The target was a DUF1830 domain-containing protein from Anthocerotibacteraceae. Its binding site combined an exposed strand edge, the neighbouring sheet surface and a long loop bearing hydrophobic side chains.

Target sequence: MEQQGIDGPPPVPEDQQIHCAFANDTPNLQIIRIENIEGWYFERVVFPGQTLGFRATVEAVVQIYTCDHAGCLLDDHVRCLDLCVEGPFEGCTIRTLTNQIS

Starting minibinder, 83 residues: MIKIIIEPRGRNYVVTLESDDEDDKERITDLLRKALVYAALAEGGEYVSIDGPVNEVEVKDEENARKLAESLKKELGDAEIIQ

All structures and binding effects described here were computed, not measured.

In the starting model, the binder's third strand paired with the target, Val48 and Ile50 making backbone hydrogen bonds to target Gly53 and Thr51. The binder's first helix laid Val37 and Leu41 on the sheet, while its Ala35, Tyr38 and Ala39 met the target loop around Phe89 and Ile94. This design was the first lead.

The first variant changed binder leucine 41 to isoleucine, glutamate 43 to glutamine and glutamate 46 to serine. In short, predicted binding was far worse. Leu41 had rested on the target's His19, Gly53 and Phe54, and Glu46 on its Pro9. No reliable complex emerged, so there were no new contacts to explain the loss.

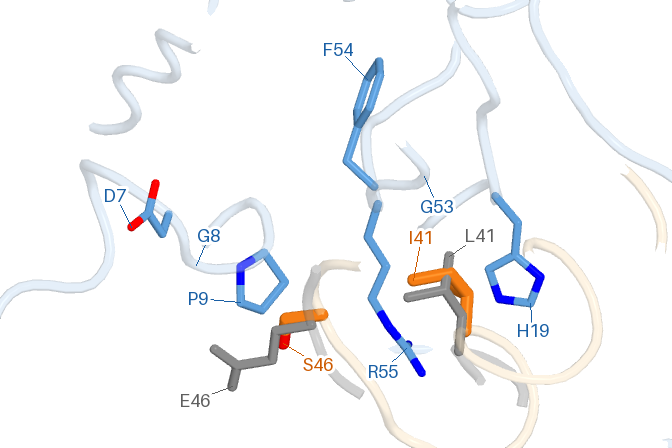
Leucine 41 to isoleucine and glutamate 46 to serine, with old side chains gray, new ones orange, and target residues including Pro9, His19 and Phe54 blue. Dashes in these pictures mark polar contacts in a single prediction; the text counts only contacts that most of the models share.

Serine 49 to alanine, lysine 60 to aspartate and asparagine 64 to glutamate together pushed predicted binding upward. Lys60 had leaned on target Thr93, whereas Asp60 formed a salt bridge with target Arg95. Ala49 exchanged a hydrogen bond to target Gln50 for packing, and Glu64 kept the bond to the target's Thr93 backbone. The new charge pair was a plausible, though not isolated, cause. This variant became the current lead.

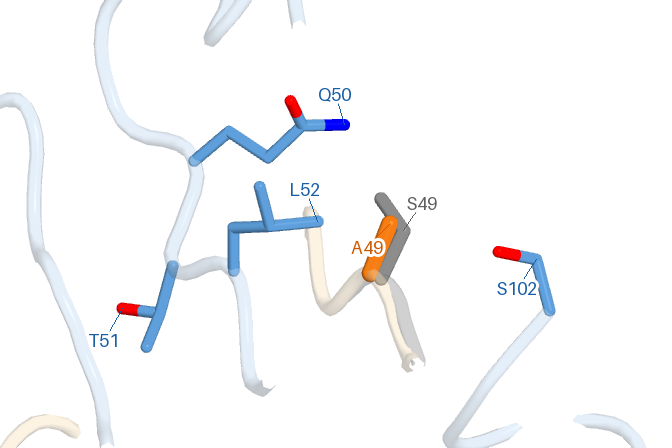
Serine 49 to alanine, beside target Gln50, Thr51, Leu52 and Ser102.

The binder bearing leucine 41 to valine, alanine 42 to threonine and glutamate 58 to asparagine was predicted to stick far worse than the current lead. The shorter Val41 still reached the target's His19 and Gly53 but lost its Phe54, and Thr42 made only glancing contact. Asn58 kept the backbone pairing with target Arg95 but stopped packing against it. Thinner packing at both sites may have contributed.

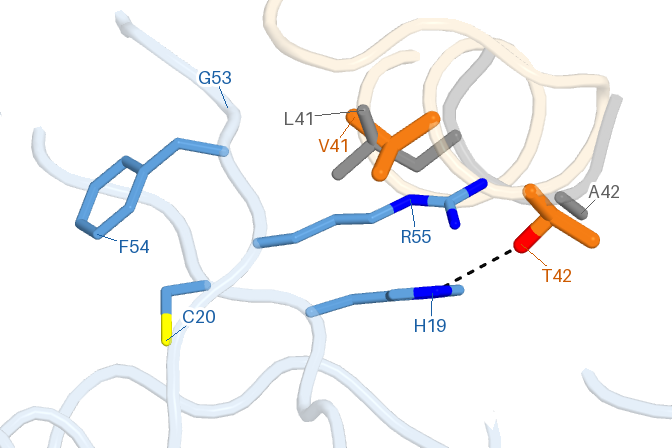
Leucine 41 to valine and alanine 42 to threonine, near target His19, Phe54 and Arg55.

Alanine 39 to serine, glutamate 46 to aspartate and tyrosine 47 to glutamate seemed to diminish modelled affinity. Ser39 added hydrogen bonds to the target backbone at Cys92 and Ile94, Asp46 stayed on target Pro9, and Glu47 traded tyrosine's packing on target Arg44 and Leu52 for a salt bridge to that arginine and contact with target Phe54. These gains did not explain the decline, although burying a hydroxyl can cost more than its hydrogen bonds repay.

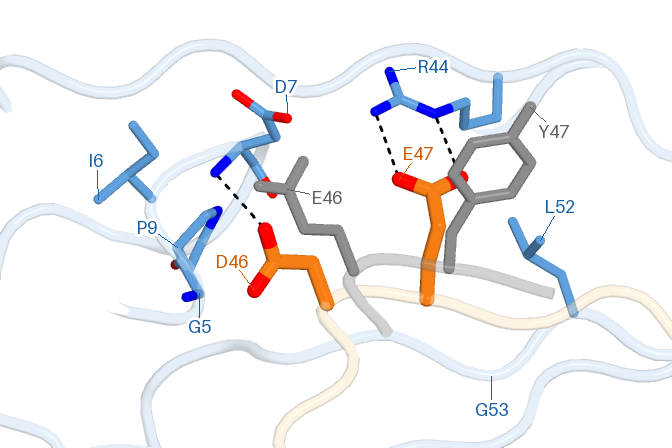
Glutamate 46 to aspartate and tyrosine 47 to glutamate, with target Pro9, Arg44 and Leu52.

With arginine 33 to lysine, leucine 36 to methionine, valine 37 to alanine and tyrosine 47 to phenylalanine, the binder was expected to associate less readily than the current lead. Lys33 lacked arginine's hydrogen bond to target Thr51, Met36 left target Gln100, and Ala37 hardly reached target Ala21 and Gly53. Phe47 added contact with target Phe42, apparently too little to compensate.

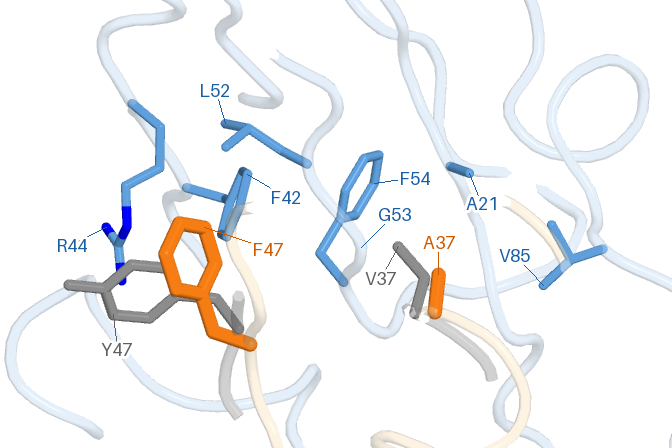
Tyrosine 47 to phenylalanine and valine 37 to alanine, among target Ala21, Phe42, Arg44 and Gly53.

Predicted binding under leucine 31 to methionine, lysine 34 to methionine, leucine 41 to alanine and alanine 42 to lysine was severely impaired. The binder could not be placed with confidence. Alanine would remove most of the side chain that had covered target His19 and Phe54, but any of the four mutations could have mattered.

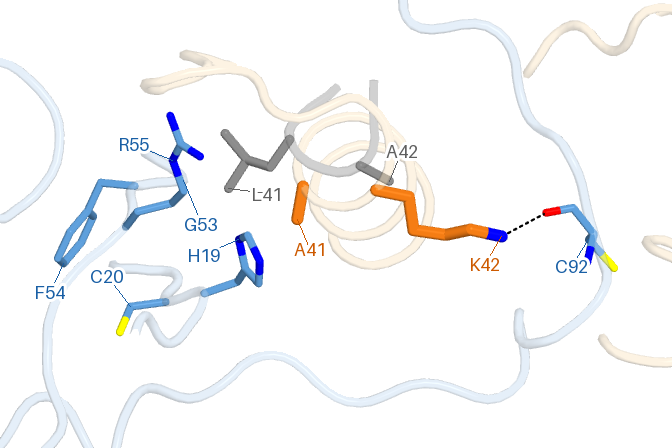
Leucine 41 to alanine and alanine 42 to lysine, by target His19, Phe54 and Arg55.

For leucine 31 to tyrosine, valine 59 to threonine and leucine 72 to isoleucine, the computed verdict was much weaker binding. Tyr31 gained packing on target Phe89, which binder residues 34 and 72 no longer touched. Thr59 hydrogen-bonded to the target's Thr93 backbone but gave up valine's contact with target Ile94, perhaps a poor trade on a hydrophobic patch.

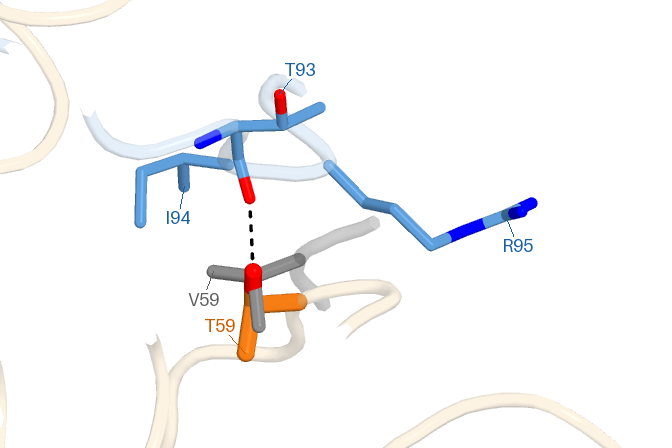
Valine 59 to threonine, alongside target Thr93, Ile94 and Arg95.

Glutamate 46 to aspartate, tyrosine 47 to glutamate, isoleucine 50 to valine and aspartate 51 to glutamate moved predicted binding upward. Asp46 and Glu47 formed new salt bridges with target Arg55 and Arg44, respectively, suggesting that an acidic loop suited this basic patch. Val50 lost contact with target Ile101 but preserved the strand pairing, and Glu51 still bonded to target Gln50. The first two mutations had fared worse alongside Ser39, which cast suspicion on that serine without isolating it. All four were carried into the current lead.

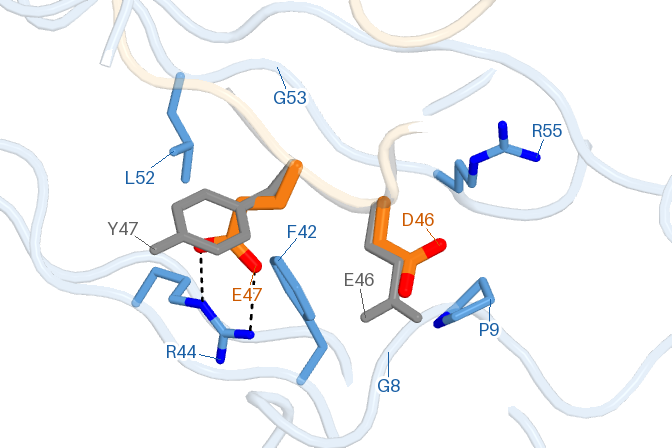
Tyrosine 47 to glutamate and glutamate 46 to aspartate, facing target Pro9, Arg44 and Arg55.

A binder carrying leucine 36 to isoleucine, glutamate 43 to isoleucine and glutamate 47 to tyrosine was modelled as holding on far less well than the current lead. Tyr47 regained target Leu52, but the salt bridges to target Arg44 and Arg55 both disappeared, a likely part of the cost. Ile36 also lost target Gln100, and Ile43 found no lasting partner.

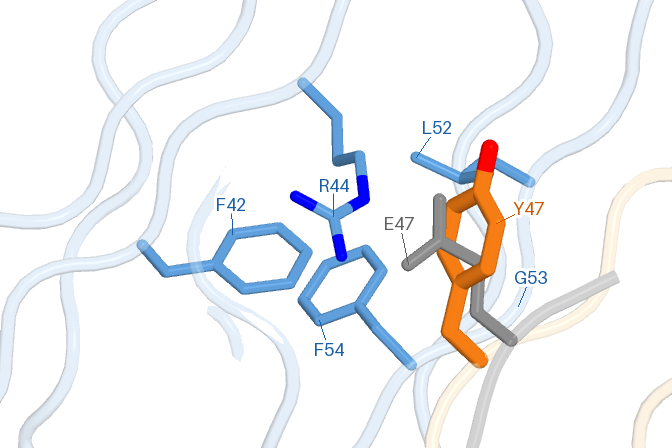
Glutamate 47 to tyrosine, near target Phe42, Arg44 and Leu52.

Arginine 33 to threonine, leucine 36 to isoleucine and glutamate 43 to glutamine appeared to lower computed affinity. Thr33 still touched the target but was presumably too short to make arginine's hydrogen bonds to target Gly49 and Thr51. Ile36 again left target Gln100, while Gln43 gained a bond to the target's Ile94 backbone.

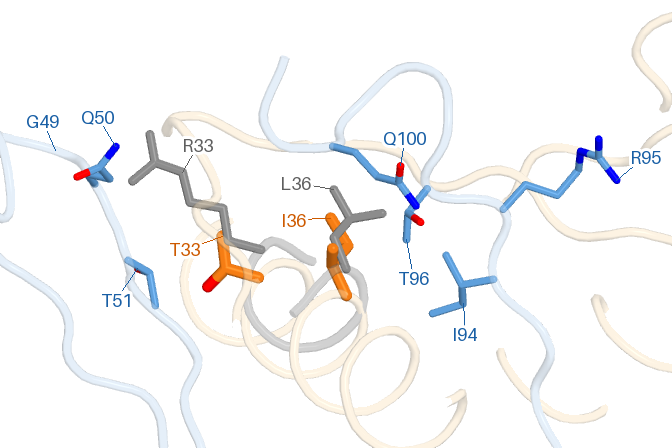
Arginine 33 to threonine and leucine 36 to isoleucine, with target Gly49, Thr51, Ile94 and Gln100.

The variant with alanine 35 to glycine, valine 37 to alanine, tyrosine 38 to leucine and valine 57 to phenylalanine was predicted to associate far less readily. Gly35 and Ala37 only grazed surfaces their predecessors had covered. Leu38 touched the target's His19 and Val85 but lost its Glu86, Phe89 and Glu90. Phe57 reached target Phe89 and Ile94, which seemingly could not make up for a pared-down helix face.

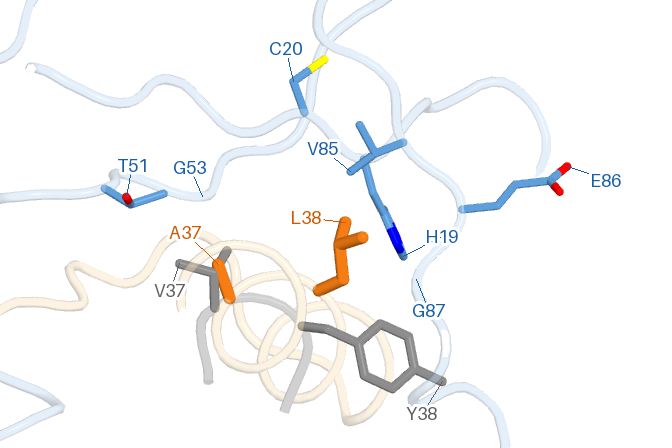
Tyrosine 38 to leucine and valine 37 to alanine, against target His19, Gly53, Val85 and Glu86.

Under aspartate 30 to glutamate, leucine 41 to tyrosine and valine 59 to tryptophan, modelled binding was badly impaired, and no trustworthy arrangement was found. Leu41 and Val59 had already been packed against the target's sheet and its Ile94, respectively, so large rings may not have fitted. Glu30 retained a negative charge that had lain close to target Asp25.

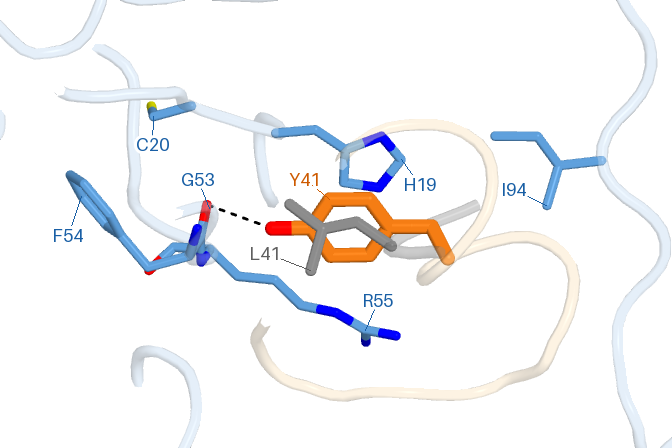
Leucine 41 to tyrosine, beside target His19, Gly53, Phe54 and Arg55.

The upshot of glutamate 47 to phenylalanine, valine 48 to aspartate and valine 50 to asparagine was far poorer predicted binding. Without a dependable complex, the reasons were conjecture. Phenylalanine could not keep the salt bridge to target Arg44, and aspartate and asparagine form strands less readily than the valines that had paired with target Gly53 and Thr51.

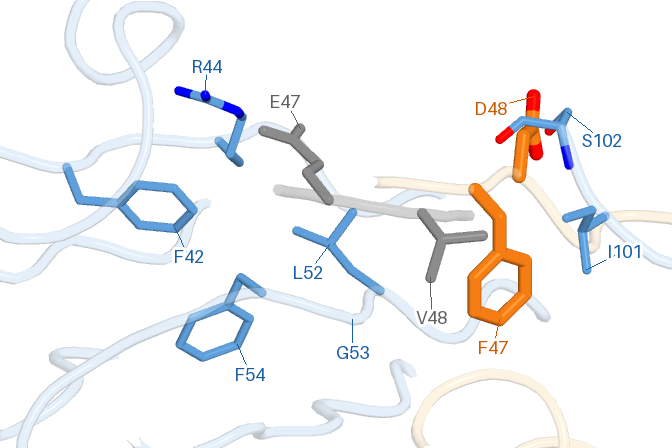
Glutamate 47 to phenylalanine and valine 48 to aspartate, overlaid on the earlier design's pose near target Arg44, Gly53 and Ile101.

Alanine 39 to valine, glutamate 47 to isoleucine and valine 48 to histidine drove computed binding sharply downward. Val39 stayed on target Ile94. Ile47 lay against target Phe42, Arg44 and Leu52 without a salt bridge, while His48 kept its backbone bond but lost packing on target Gly53 and Ile101. Strand pairing alone was apparently insufficient.

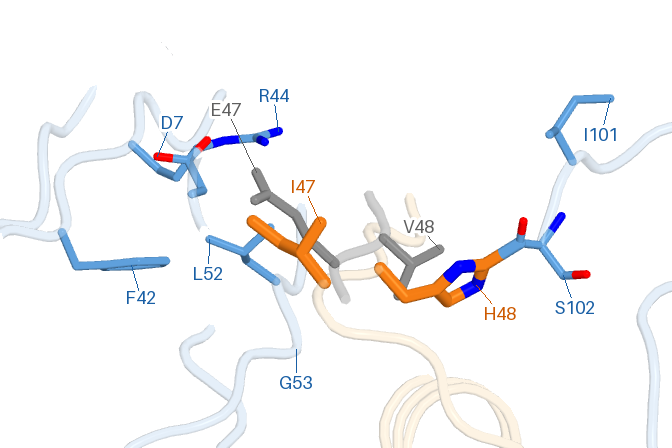
Glutamate 47 to isoleucine and valine 48 to histidine, among target Phe42, Arg44, Leu52 and Gly53.

The binder with alanine 35 to valine, valine 37 to tyrosine, alanine 39 to phenylalanine and glutamate 56 to tyrosine was expected to stick much worse than the current lead. It had no convincing docked position. The three helix residues had sat directly against target Phe89, Ala21 and Ile94, so enlarging them together may have held the surfaces apart.

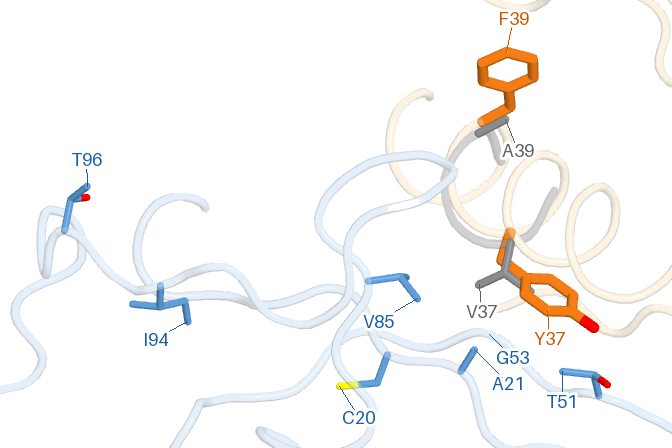
Valine 37 to tyrosine and alanine 39 to phenylalanine, by target Ala21, Gly53 and Ile94.

Alanine 39 to leucine, glutamate 43 to histidine, aspartate 60 to glutamine and lysine 67 to histidine seemed to cut predicted affinity greatly. The binder shifted, and none of the new residues held a consistent contact. Gone were Ala39's packing on target Ile94, Asp60's salt bridge to target Arg95 and Lys67's contacts with target Gly91 and Cys92. Crowding by Leu39 was one possible trigger.

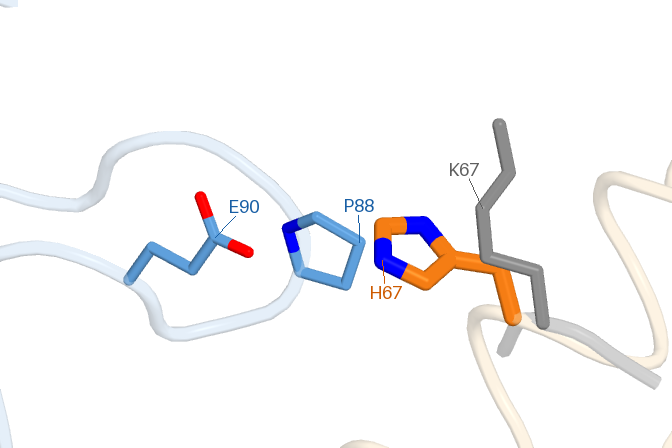
Lysine 67 to histidine near target Pro88 and Glu90, with the old binder superposed on the new pose.

With valine 37 to isoleucine, glycine 45 to alanine and serine 71 to alanine, predicted binding improved. Ile37 kept the target's Ala21 and Gly53 and also reached its Thr51. Ala45 retained the backbone bond to target Arg55, while Ala71 gave up a hydrogen bond to target Pro88. Fuller packing on the sheet, or a stiffer loop without glycine, might have outweighed that loss. All three mutations were kept.

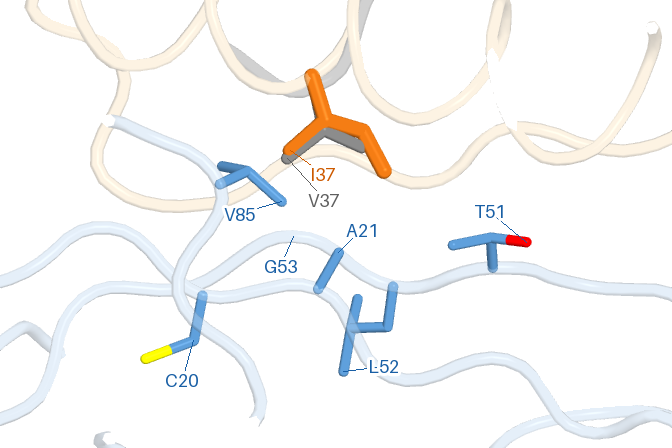
Valine 37 to isoleucine, against target Ala21, Thr51 and Gly53.

That variant was the best overall, with a confidently modelled interface and far better predicted binding than the start. Its accumulated changes were Ile37, Ala45, Asp46, Glu47, Ala49, Val50, Glu51, Asp60, Glu64 and Ala71.

Final sequence: MIKIIIEPRGRNYVVTLESDDEDDKERITDLLRKALIYAALAEGADEVAVEGPVNEVEVDDEEEARKLAEALKKELGDAEIIQ

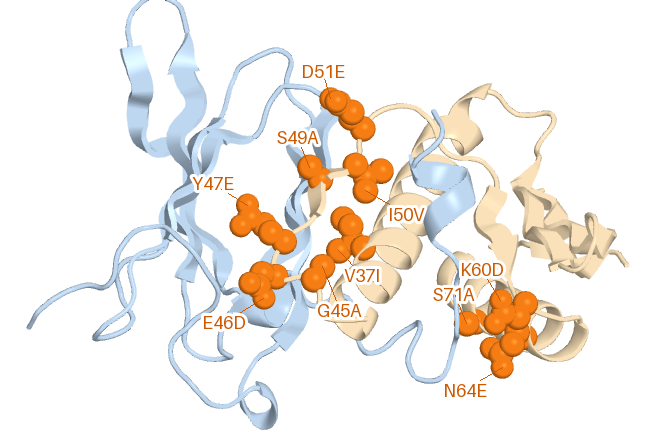
The whole final complex, with the target pale blue, the binder pale orange and side chains that differ from the start as orange spheres.

Because mutations always came in groups, preferences at single positions remained inferences. The predictions favored a closely fitted binder helix: isoleucine at 37 and leucine at 41 on the target's sheet, alanines at 35 and 39 against target Phe89 and Ile94, tyrosine at 38 along the target loop, and arginine at 33 reaching target Gly49 and Thr51. They also favored valines at binder 48 and 50 for pairing with the strand edge, and acidic residues at binder 47 and 60 opposite target Arg44 and Arg95. Binder Asp46 may have helped too, although its salt bridge was absent from the final model.

The predictions went against every variant that replaced binder Leu41, enlarged Ala39, shortened Arg33, reduced position 37 to alanine or put a polar side chain at 48. Extra hydrogen bonds or aromatic bulk were no guarantee of a gain. What they favored was hydrophobic side chains sized to the surface, an intact strand pairing and negative charges beside the target's arginines.